Designing a minibinder against Pseudomonas immunity protein 10

The target is immunity protein 10 from Pseudomonas, or possibly one domain of it. The site spans several strands, their acidic loops and a short helical stretch. The binder has 68 residues and meets it mainly through helices 1 and 3.

Target sequence: MDNKFTAICFNSSREEDALIVGFADSHDEPSEFIILQRSDEIDDQDEDLGQDTYYVEVGSPGVAGYGGLKKVEIFVDKVVFSFVEAYGWVQSLNSVQVNISSSVVESEEIFLALNDVFMGEVTLLRY

Starting binder: MSEEEYEREVRSAMRQIRLTARMLEAAGVDEAIVQEVLDLAERVARGEIAIDEAMRRARRIWFSELSN

Predicted complex (target, then binder):
């Protein structure tokens, strides 16, 4: 499954060693979104369960989990998230394409935020 | 869903919702709104709201208050 939506909002929130980055099709009632998150509060149970990495939440088809991205490609007017084939929580989702205007957010800002979430664990390309 | 799996999802949801609330507070968002988000985490802990519904509400508030 390949999902595509147009985001009219982007947000990047940072507090201490935690970060939330998000794209959504609406400010008030988002039906399509993708959120990427990283937090430093990790215990032994989180590590044993694979929760010591970045978190991803996709509004459609409504799945979420830790890890699972193969690569992310940032263009001037879109970002393409490609998932590892048959990865647990990812199920049949192959990619999410977020169309987003540079008037909402510049591609450099997207790159910097995602780089901080991924910490080198995901191939992150900027075109 | 196993009991262990459910408890893991509850803990993960509570952590993420509380982080969202912390981000809102740090950004100077009205304390009543911050408390609304914190209440979602407690309701998840008590089983009073479905995990996915609580997450949806918390993320809706986050996008509404902080997005470009």
């Amino acid at each position: 499954m390949d999902n595509k939506f147009t985001a009219i909002c982007f947000n990047s929130s940072r507090e201490e060693d935690a970060l939330i980055v998000g794209f959504a099709d609406s400010h008030d009632e988002p039906s399509e979104f993708i959120i990427l998150q990283r937090s430093d509060e990790i215990d032994d149970q989180d590590e044993d369960l694979g929760q010591d990495t970045y978190y991803v939440e996709v509004g459609s088809p409504g799945v979420a989990g830790y890890g699972g991205l193969k690569k992310v490609e940032i263009f001037v007017d879109k970002v393409v998230f490609s998932f590892v084939e048959a990865y647990g929580w990812v199920q049949s989702l192959n990619s999410v394409q977020v169309n987003i205007s540079s008037s909402v957010v510049e591609s450099e800002e997207i790159f910097l935020a995602l780089n901080d979430v991924f910490m080198g664990e995901v191939t992150l390309l900027r075109y | 869903m196993s009991e262990e799996e459910y408890e893991r999802e509850v803990r993960s949801a509570m952590r993420q919702i509380r982080l969202t609330a912390r981000m809102l507070e740090a950004a100077g968002v009205d304390e009543a709104i911050v408390q609304e988000v914190l209440d979602l985490a407690e309701r998840v802990a008590r089983g009073e709201i479905a995990i996915d519904e609580a997450m949806r509400r918390a993320r809706r508030i986050w996008f509404s208050e902080l997005s470009n």

All structures and binding outcomes here are predictions, with no experimental measurements behind them. Each step changes the baseline, the best design so far, and only improvements are kept. Replaced residues are the binder's, and the partners they touch are the target's.

Step 1 is L19→Y + A26→V + N68→E. Binder L19 rests on target A18, I20 and Q37, while A26 grazes E15 and N68 grazes H27. Against the baseline, the variant loses heavily on predicted affinity. No reliable complex emerges. Tyrosine may crowd leucine's space, but the replacements cannot be separated.

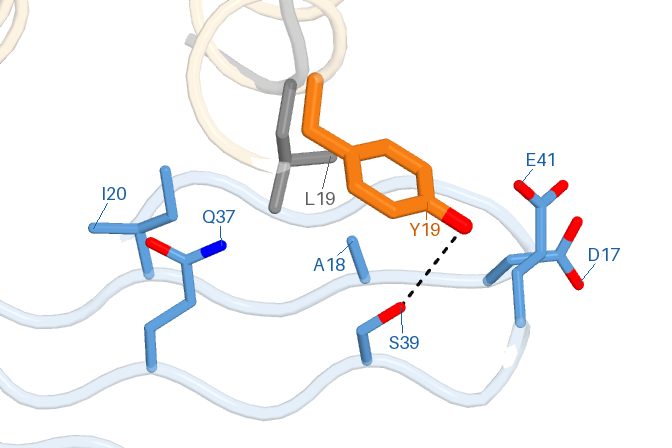
L19→Y near target A18, I20 and Q37, with the old side chain gray, the new one orange and target residues blue. Throughout, dashed lines are the polar contacts of just the one model drawn; some don't hold up in repeat predictions, and the text doesn't count them.

Step 2 is S67→A. This loop serine touches target C9 and N11 and hydrogen-bonds to H27. The modelled interaction is essentially undisturbed, and the baseline stays. Alanine keeps only C9, suggesting that the hydroxyl is dispensable.

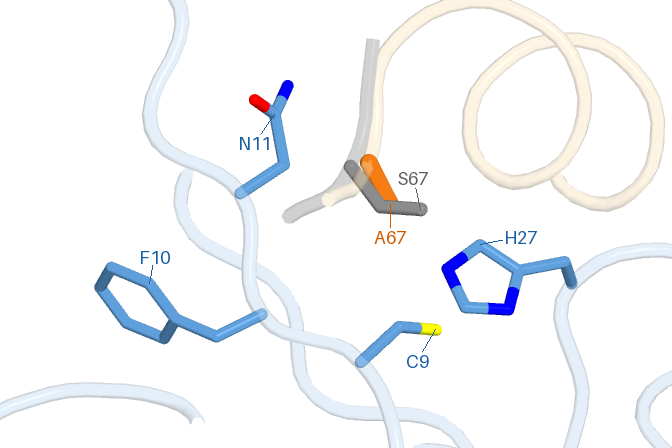
S67→A near target C9, N11 and H27.

Step 3 is F63→A. The ring, on helix 3, lies against target C9, G22, F23, A24, F33 and I35. The replacement is predicted to be highly detrimental to binding. The model finds no convincing placement, probably because a methyl group cannot cover this largely nonpolar patch.

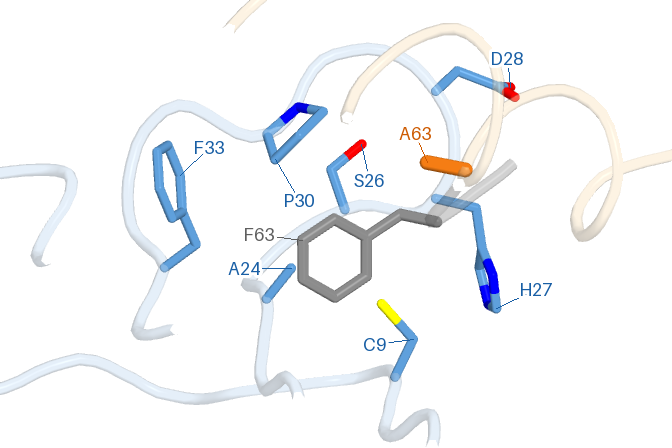
F63→A, laid onto the earlier design's pose, near target C9, A24 and F33.

Step 4 is L19→R + M23→Q + W62→F + S67→A. Besides the L19 and S67 contacts already described, M23 lies along target S13 to E15 and A18 to I20. W62 covers N11, I20 to G22 and I35 and hydrogen-bonds to S13. The variant loses on predicted affinity, and its docking is uncertain. Putting polar groups near target I20 may be costly.

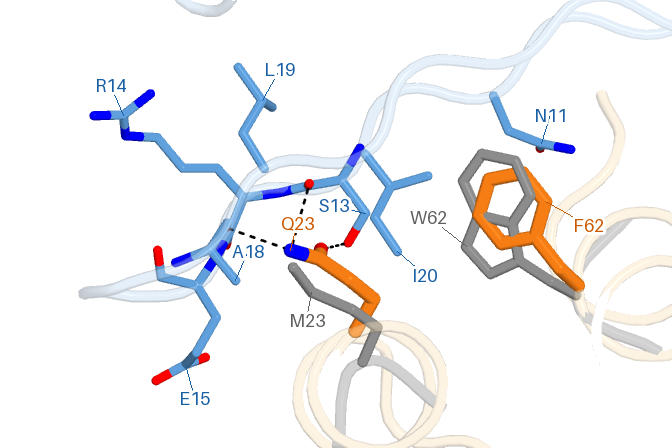
M23→Q and W62→F near target N11, S13, E15 and I20.

Step 5 is S67→H, again replacing the serine beside target C9, N11 and H27. The computed interaction is about as strong as before, so the baseline stands. Histidine leans on H27, while binder F63 reaches P30 and binder L66 gains a backbone hydrogen bond to N11. Position 67 appears tolerant.

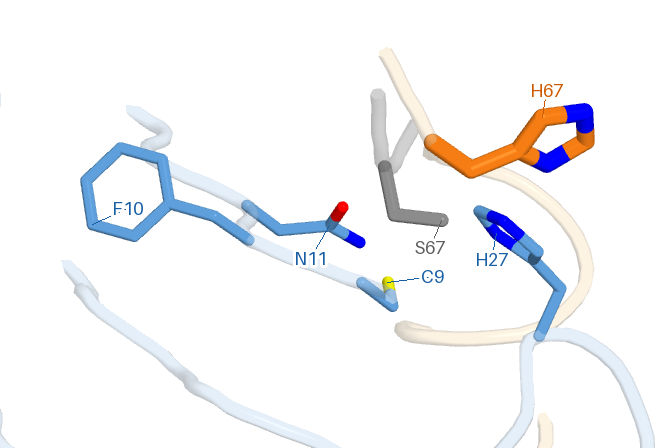
S67→H near target C9, N11 and H27.

Step 6 is R8→Y + Q16→M + L19→F. On helix 1, R8 touches target L49 and Q51, Q16 hydrogen-bonds to Y55, and L19 sits by I20. The set is expected to be detrimental to binding. No trustworthy structure results, though methionine's inability to replace glutamine's hydrogen bond may contribute.

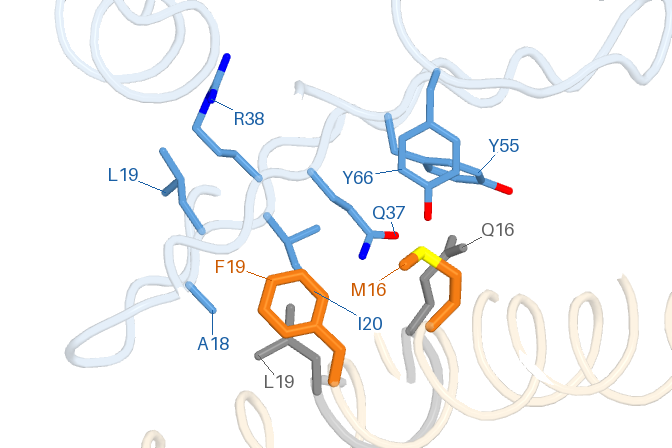
L19→F and Q16→M near target I20, Q37 and Y55.

Step 7 is W62→D, replacing the indole that spans the target strands around N11, I20 and I35. Against the baseline, the variant loses badly on predicted affinity and has no dependable binding mode. A short, charged side chain probably cannot cover this partly hydrophobic surface and is costly to bury.

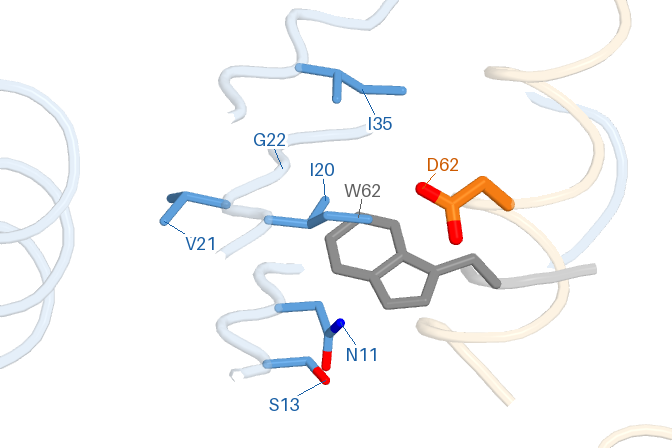
W62→D near target N11, I20 and I35.

Step 8 is R59→Q + F63→Y + L66→Y. R59 touches target I35, hydrogen-bonds to Q37 and forms a salt bridge with E57. F63 occupies its nonpolar patch, and L66 brushes N11 and S13. The predicted interaction is severely undermined, leaving the placement unresolved. The missing charge or either added hydroxyl could be responsible.

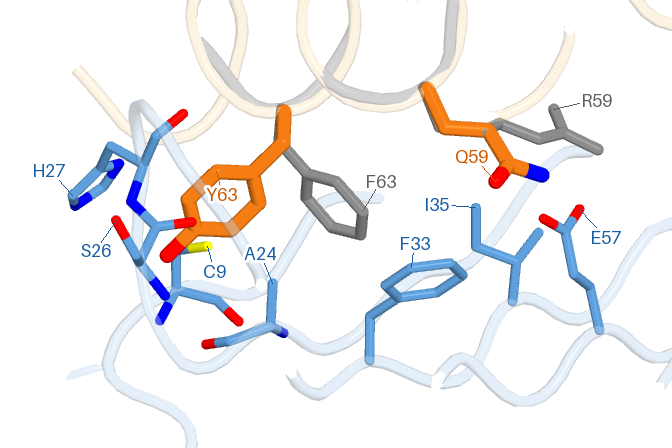
F63→Y and R59→Q, laid onto the earlier design's pose, near target A24, F33, I35 and E57.

Step 9 is R15→K + R22→K + M23→E + S67→V. R15 forms a salt bridge with target D46, R22 and M23 both touch E15, and S67 bonds to H27. The combination is predicted to be detrimental to binding. Without a credible complex the cause is unclear, although glutamate would bring negative charge toward an acidic loop.

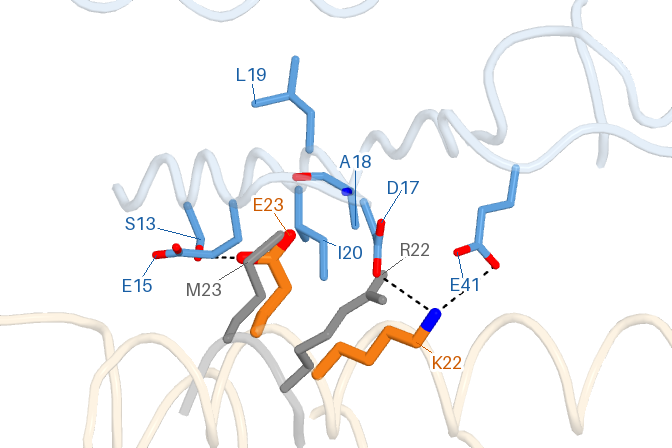
M23→E and R22→K near target E15, D17 and I20.

Step 10 is R11→K + L19→M + F63→Y. R11 hydrogen-bonds to target Q45, L19 rests on I20, and F63 contacts A24 and F33. The variant loses by a wide margin on predicted affinity, with no settled pose. Each replacement looks conservative, yet together they are not tolerated.

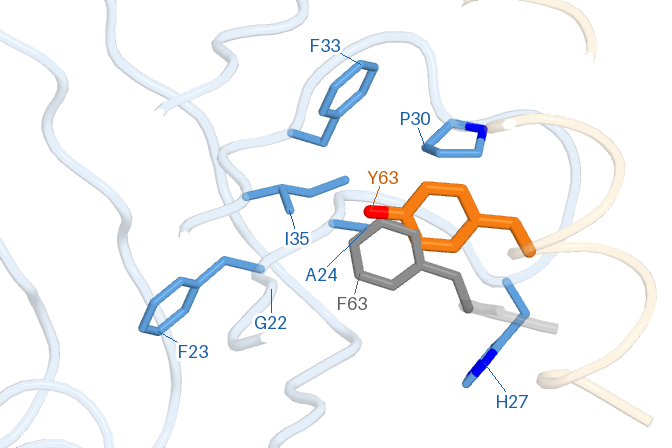
F63→Y near target A24, F33 and I35.

Step 11 is M23→A, shortening the side chain that runs along target S13 to E15 and A18 to I20. The modelled interaction is greatly reinforced, and this becomes the baseline. Alanine touches only I20. Binder R11 and R15 gain hydrogen bonds to target Q51, and Q16 gains a backbone bond to Q37, while W62 gives up some contacts. Removing bulk probably lets helix 1 seat better along its length.

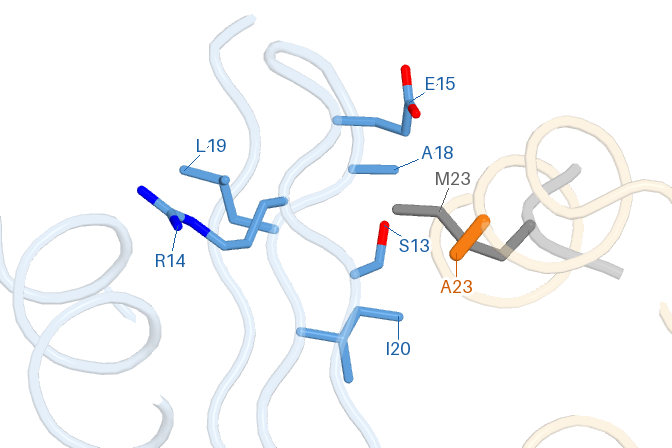
M23→A near target S13, E15, A18 and I20.

Step 12 is S12→A. This binder serine touches and hydrogen-bonds to target Y66. The replacement is expected to be strongly detrimental to binding. Alanine only skims Q51 and Y66, and the bonds just gained by R11, R15 and Q16 disappear, although other polar contacts form. The hydroxyl seems to hold helix 1 in position.

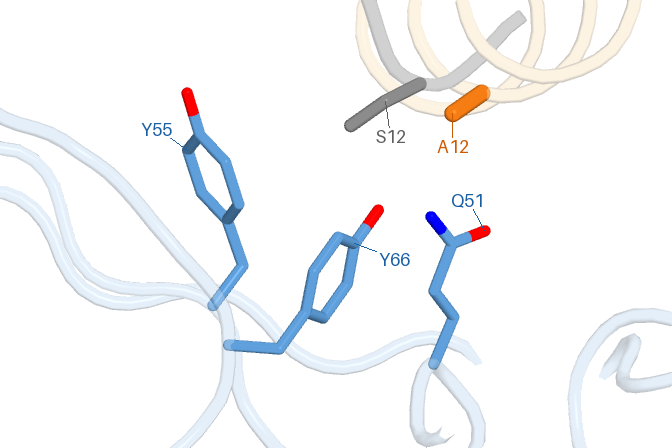
S12→A near target Q51, Y55 and Y66.

Step 13 is R11→K + R22→K + A26→M + R59→L. R11 now pairs with target D43 and D46 and hydrogen-bonds to Q45 and Q51. R22 bonds to the D17 backbone, A26 touches E15, and R59 engages I35, Q37 and E57. The variant loses heavily on predicted affinity. K11 keeps only Q45, L59 only I35, and M26 stays on E15. K22 gains a salt bridge with D17, which apparently cannot offset the lost polar contacts.

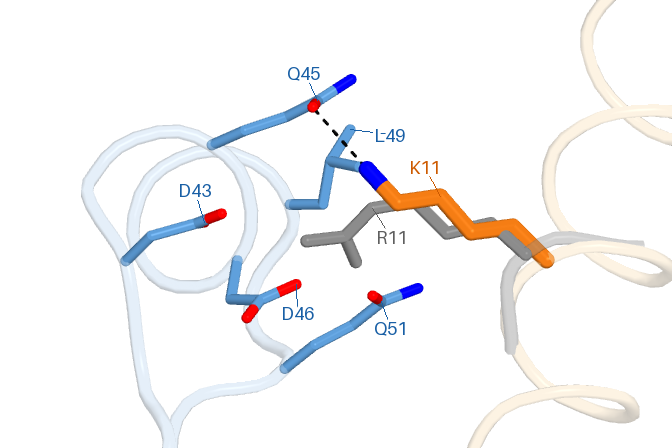
R11→K near target D43, Q45, D46 and Q51.

Step 14 is R8→N, at a residue that now touches only target L49. The computed interaction is largely undisturbed, and the baseline remains. Asparagine also reaches L49, so this contact seems not to need a charge.

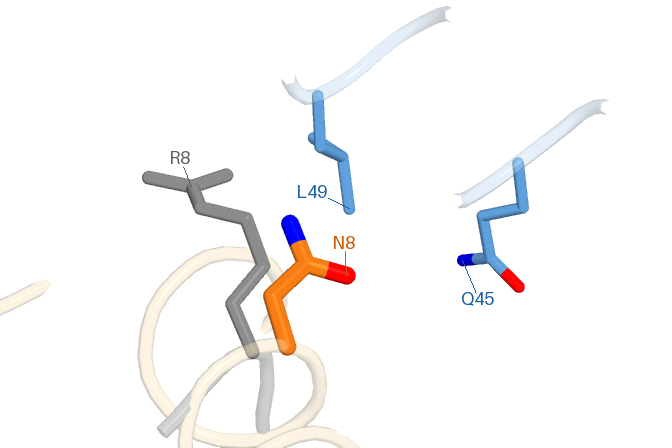
R8→N near target Q45 and L49.

Step 15 is Q16→V + R22→A + F63→W + L66→I. Q16 hydrogen-bonds to target Q37 and Y66, R22 bonds to the D17 backbone, F63 fills its patch, and L66 touches N11. The set is predicted to be detrimental to binding. I66 keeps N11, but V16 and A22 make no hydrogen bonds, and W63 shifts toward F10 and N11, away from P30, F33 and I35. Either loss could explain the decline.

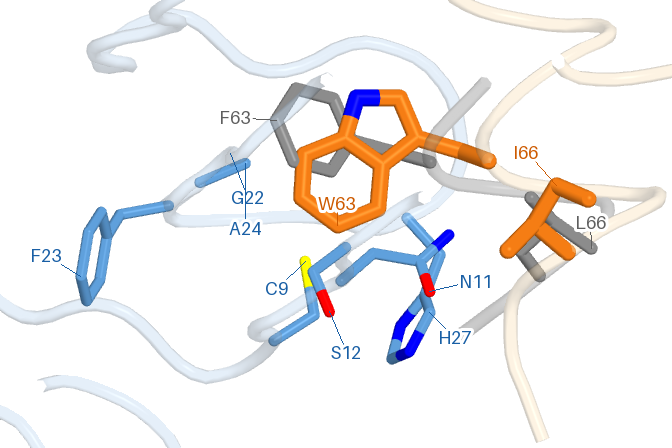
F63→W and L66→I near target C9, N11, F23 and A24.

Step 16 is R11→Q + L19→F + L66→V + N68→D. R11 holds target D43 and D46, L19 touches A18, I20 and Q37 to S39, L66 meets N11, and N68 grazes H27. The variant falls far behind on predicted affinity. F19 and V66 retain their partners, but Q11 and D68 have no lasting contact, and binder S12 loses target Y66. Disruption around positions 11 and 12 is a plausible cause.

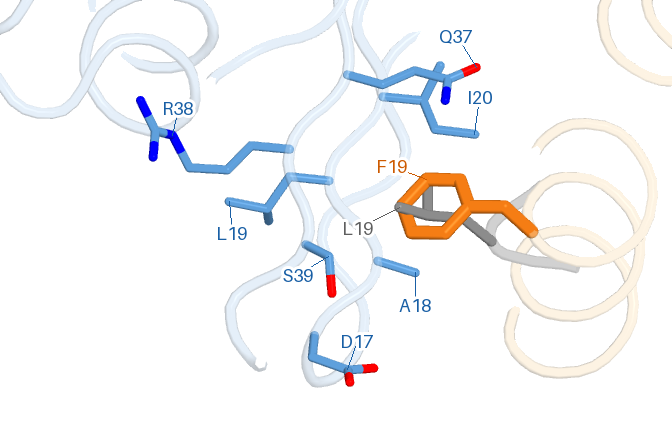
L19→F near target A18, I20, Q37 and S39.

Step 17 is Q16→N + A26→K + W62→Y + S67→A. Q16 bonds to target Q37 and Y66, A26 touches E15, W62 lies over N11 to S13 and I20, and S67 meets C9 and H27. The predicted interaction is reinforced, and all four replacements enter the baseline. N16 preserves glutamine's bonds, K26 adds a salt bridge with D17, and A67 stays by C9 and H27. Y62 covers I20 and I35 while hydrogen-bonding to N11 and the G22 backbone. Its polar ring may suit this mixed surface, but no replacement can be credited alone.

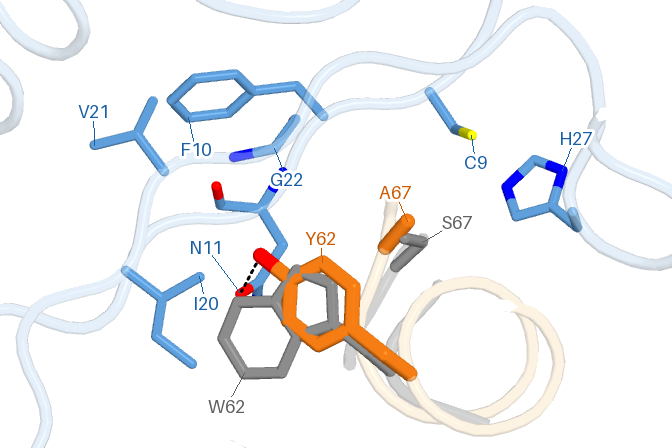
W62→Y and S67→A near target C9, N11, I20 and G22.

Step 18 is R8→I + K26→D + M55→K. R8 touches target L49, K26 touches E15 and pairs with D17, and binder M55 skims target Y55 and E57. The set is expected to be beneficial for binding and becomes the baseline. I8 offers L49 a nonpolar partner, and K55 and N16 both gain hydrogen bonds to target Y55. D26 trades a salt bridge for like charge near D17, which does not explain a gain, so the other replacements may compensate.

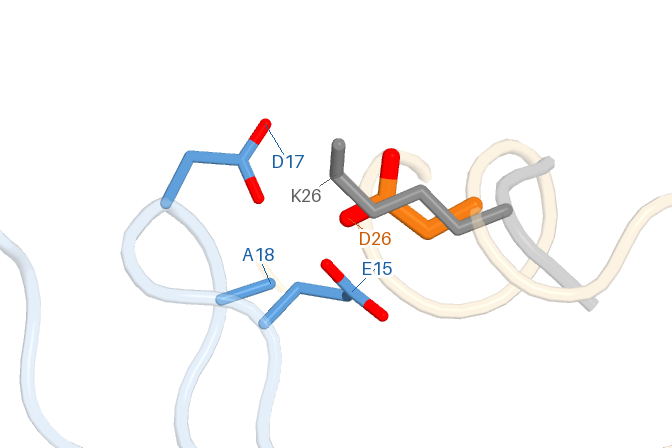
K26→D near target E15, D17 and A18.

Step 19 is I8→Q + R11→Q + K55→R + F63→Y. I8 touches target L49, R11 pairs with D43 and D46, K55 bonds to Y55, and F63 sits among C9, A24 and F33. Against the baseline, the variant loses badly on predicted affinity and cannot be placed reliably. R11→Q and F63→Y both appeared in earlier large losses, making them suspects, though neither is tested alone.

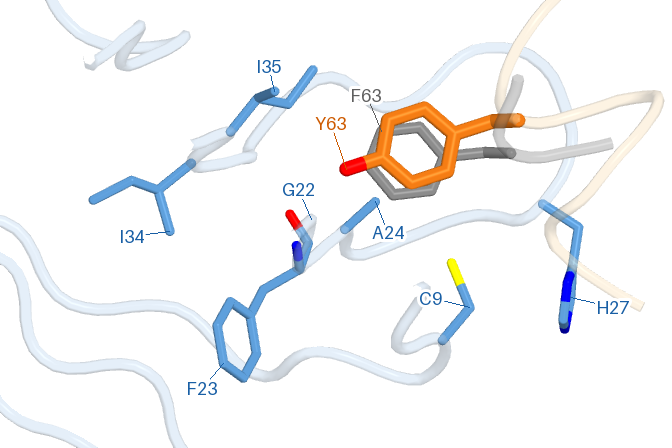
F63→Y near target C9, A24, H27 and I35.

The best design is therefore that of step 18, carrying R8→I + Q16→N + M23→A + A26→D + M55→K + W62→Y + S67→A relative to the start. Its interface is modelled with confidence, and its predicted binding is far better than the starting design's.

Final binder: MSEEEYEIEVRSAMRNIRLTARALEDAGVDEAIVQEVLDLAERVARGEIAIDEAKRRARRIYFSELAN

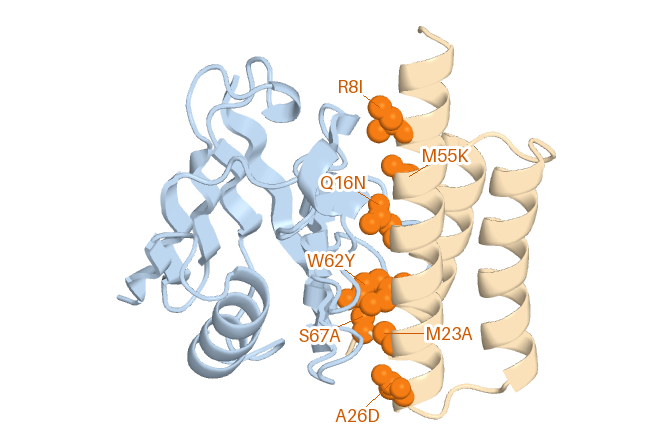
The final complex, with the target pale blue, the binder pale orange and side chains that differ from the start as orange spheres.

For this target, the predictions favor an aromatic pair on binder helix 3: phenylalanine at 63 for the patch around target C9, A24, F33 and I35, and tyrosine or tryptophan at 62 over N11 and I20. On helix 1 they favor serine at 12 to bond with target Y66, and a small residue at 23 beside I20.

On weaker evidence from combined replacements, they favor arginines at binder 11, 15 and 59 facing target D43, D46 and E57, an amide at 16 near Q37, leucine at 19, and lysine at 55 toward target Y55. Binder positions 8 and 67 appear permissive, and 26 accepts either charge. The changes to avoid are alanine at 12 or 63, aspartate at 62, bulk at 23 and, less certainly, tyrosine or tryptophan at 63.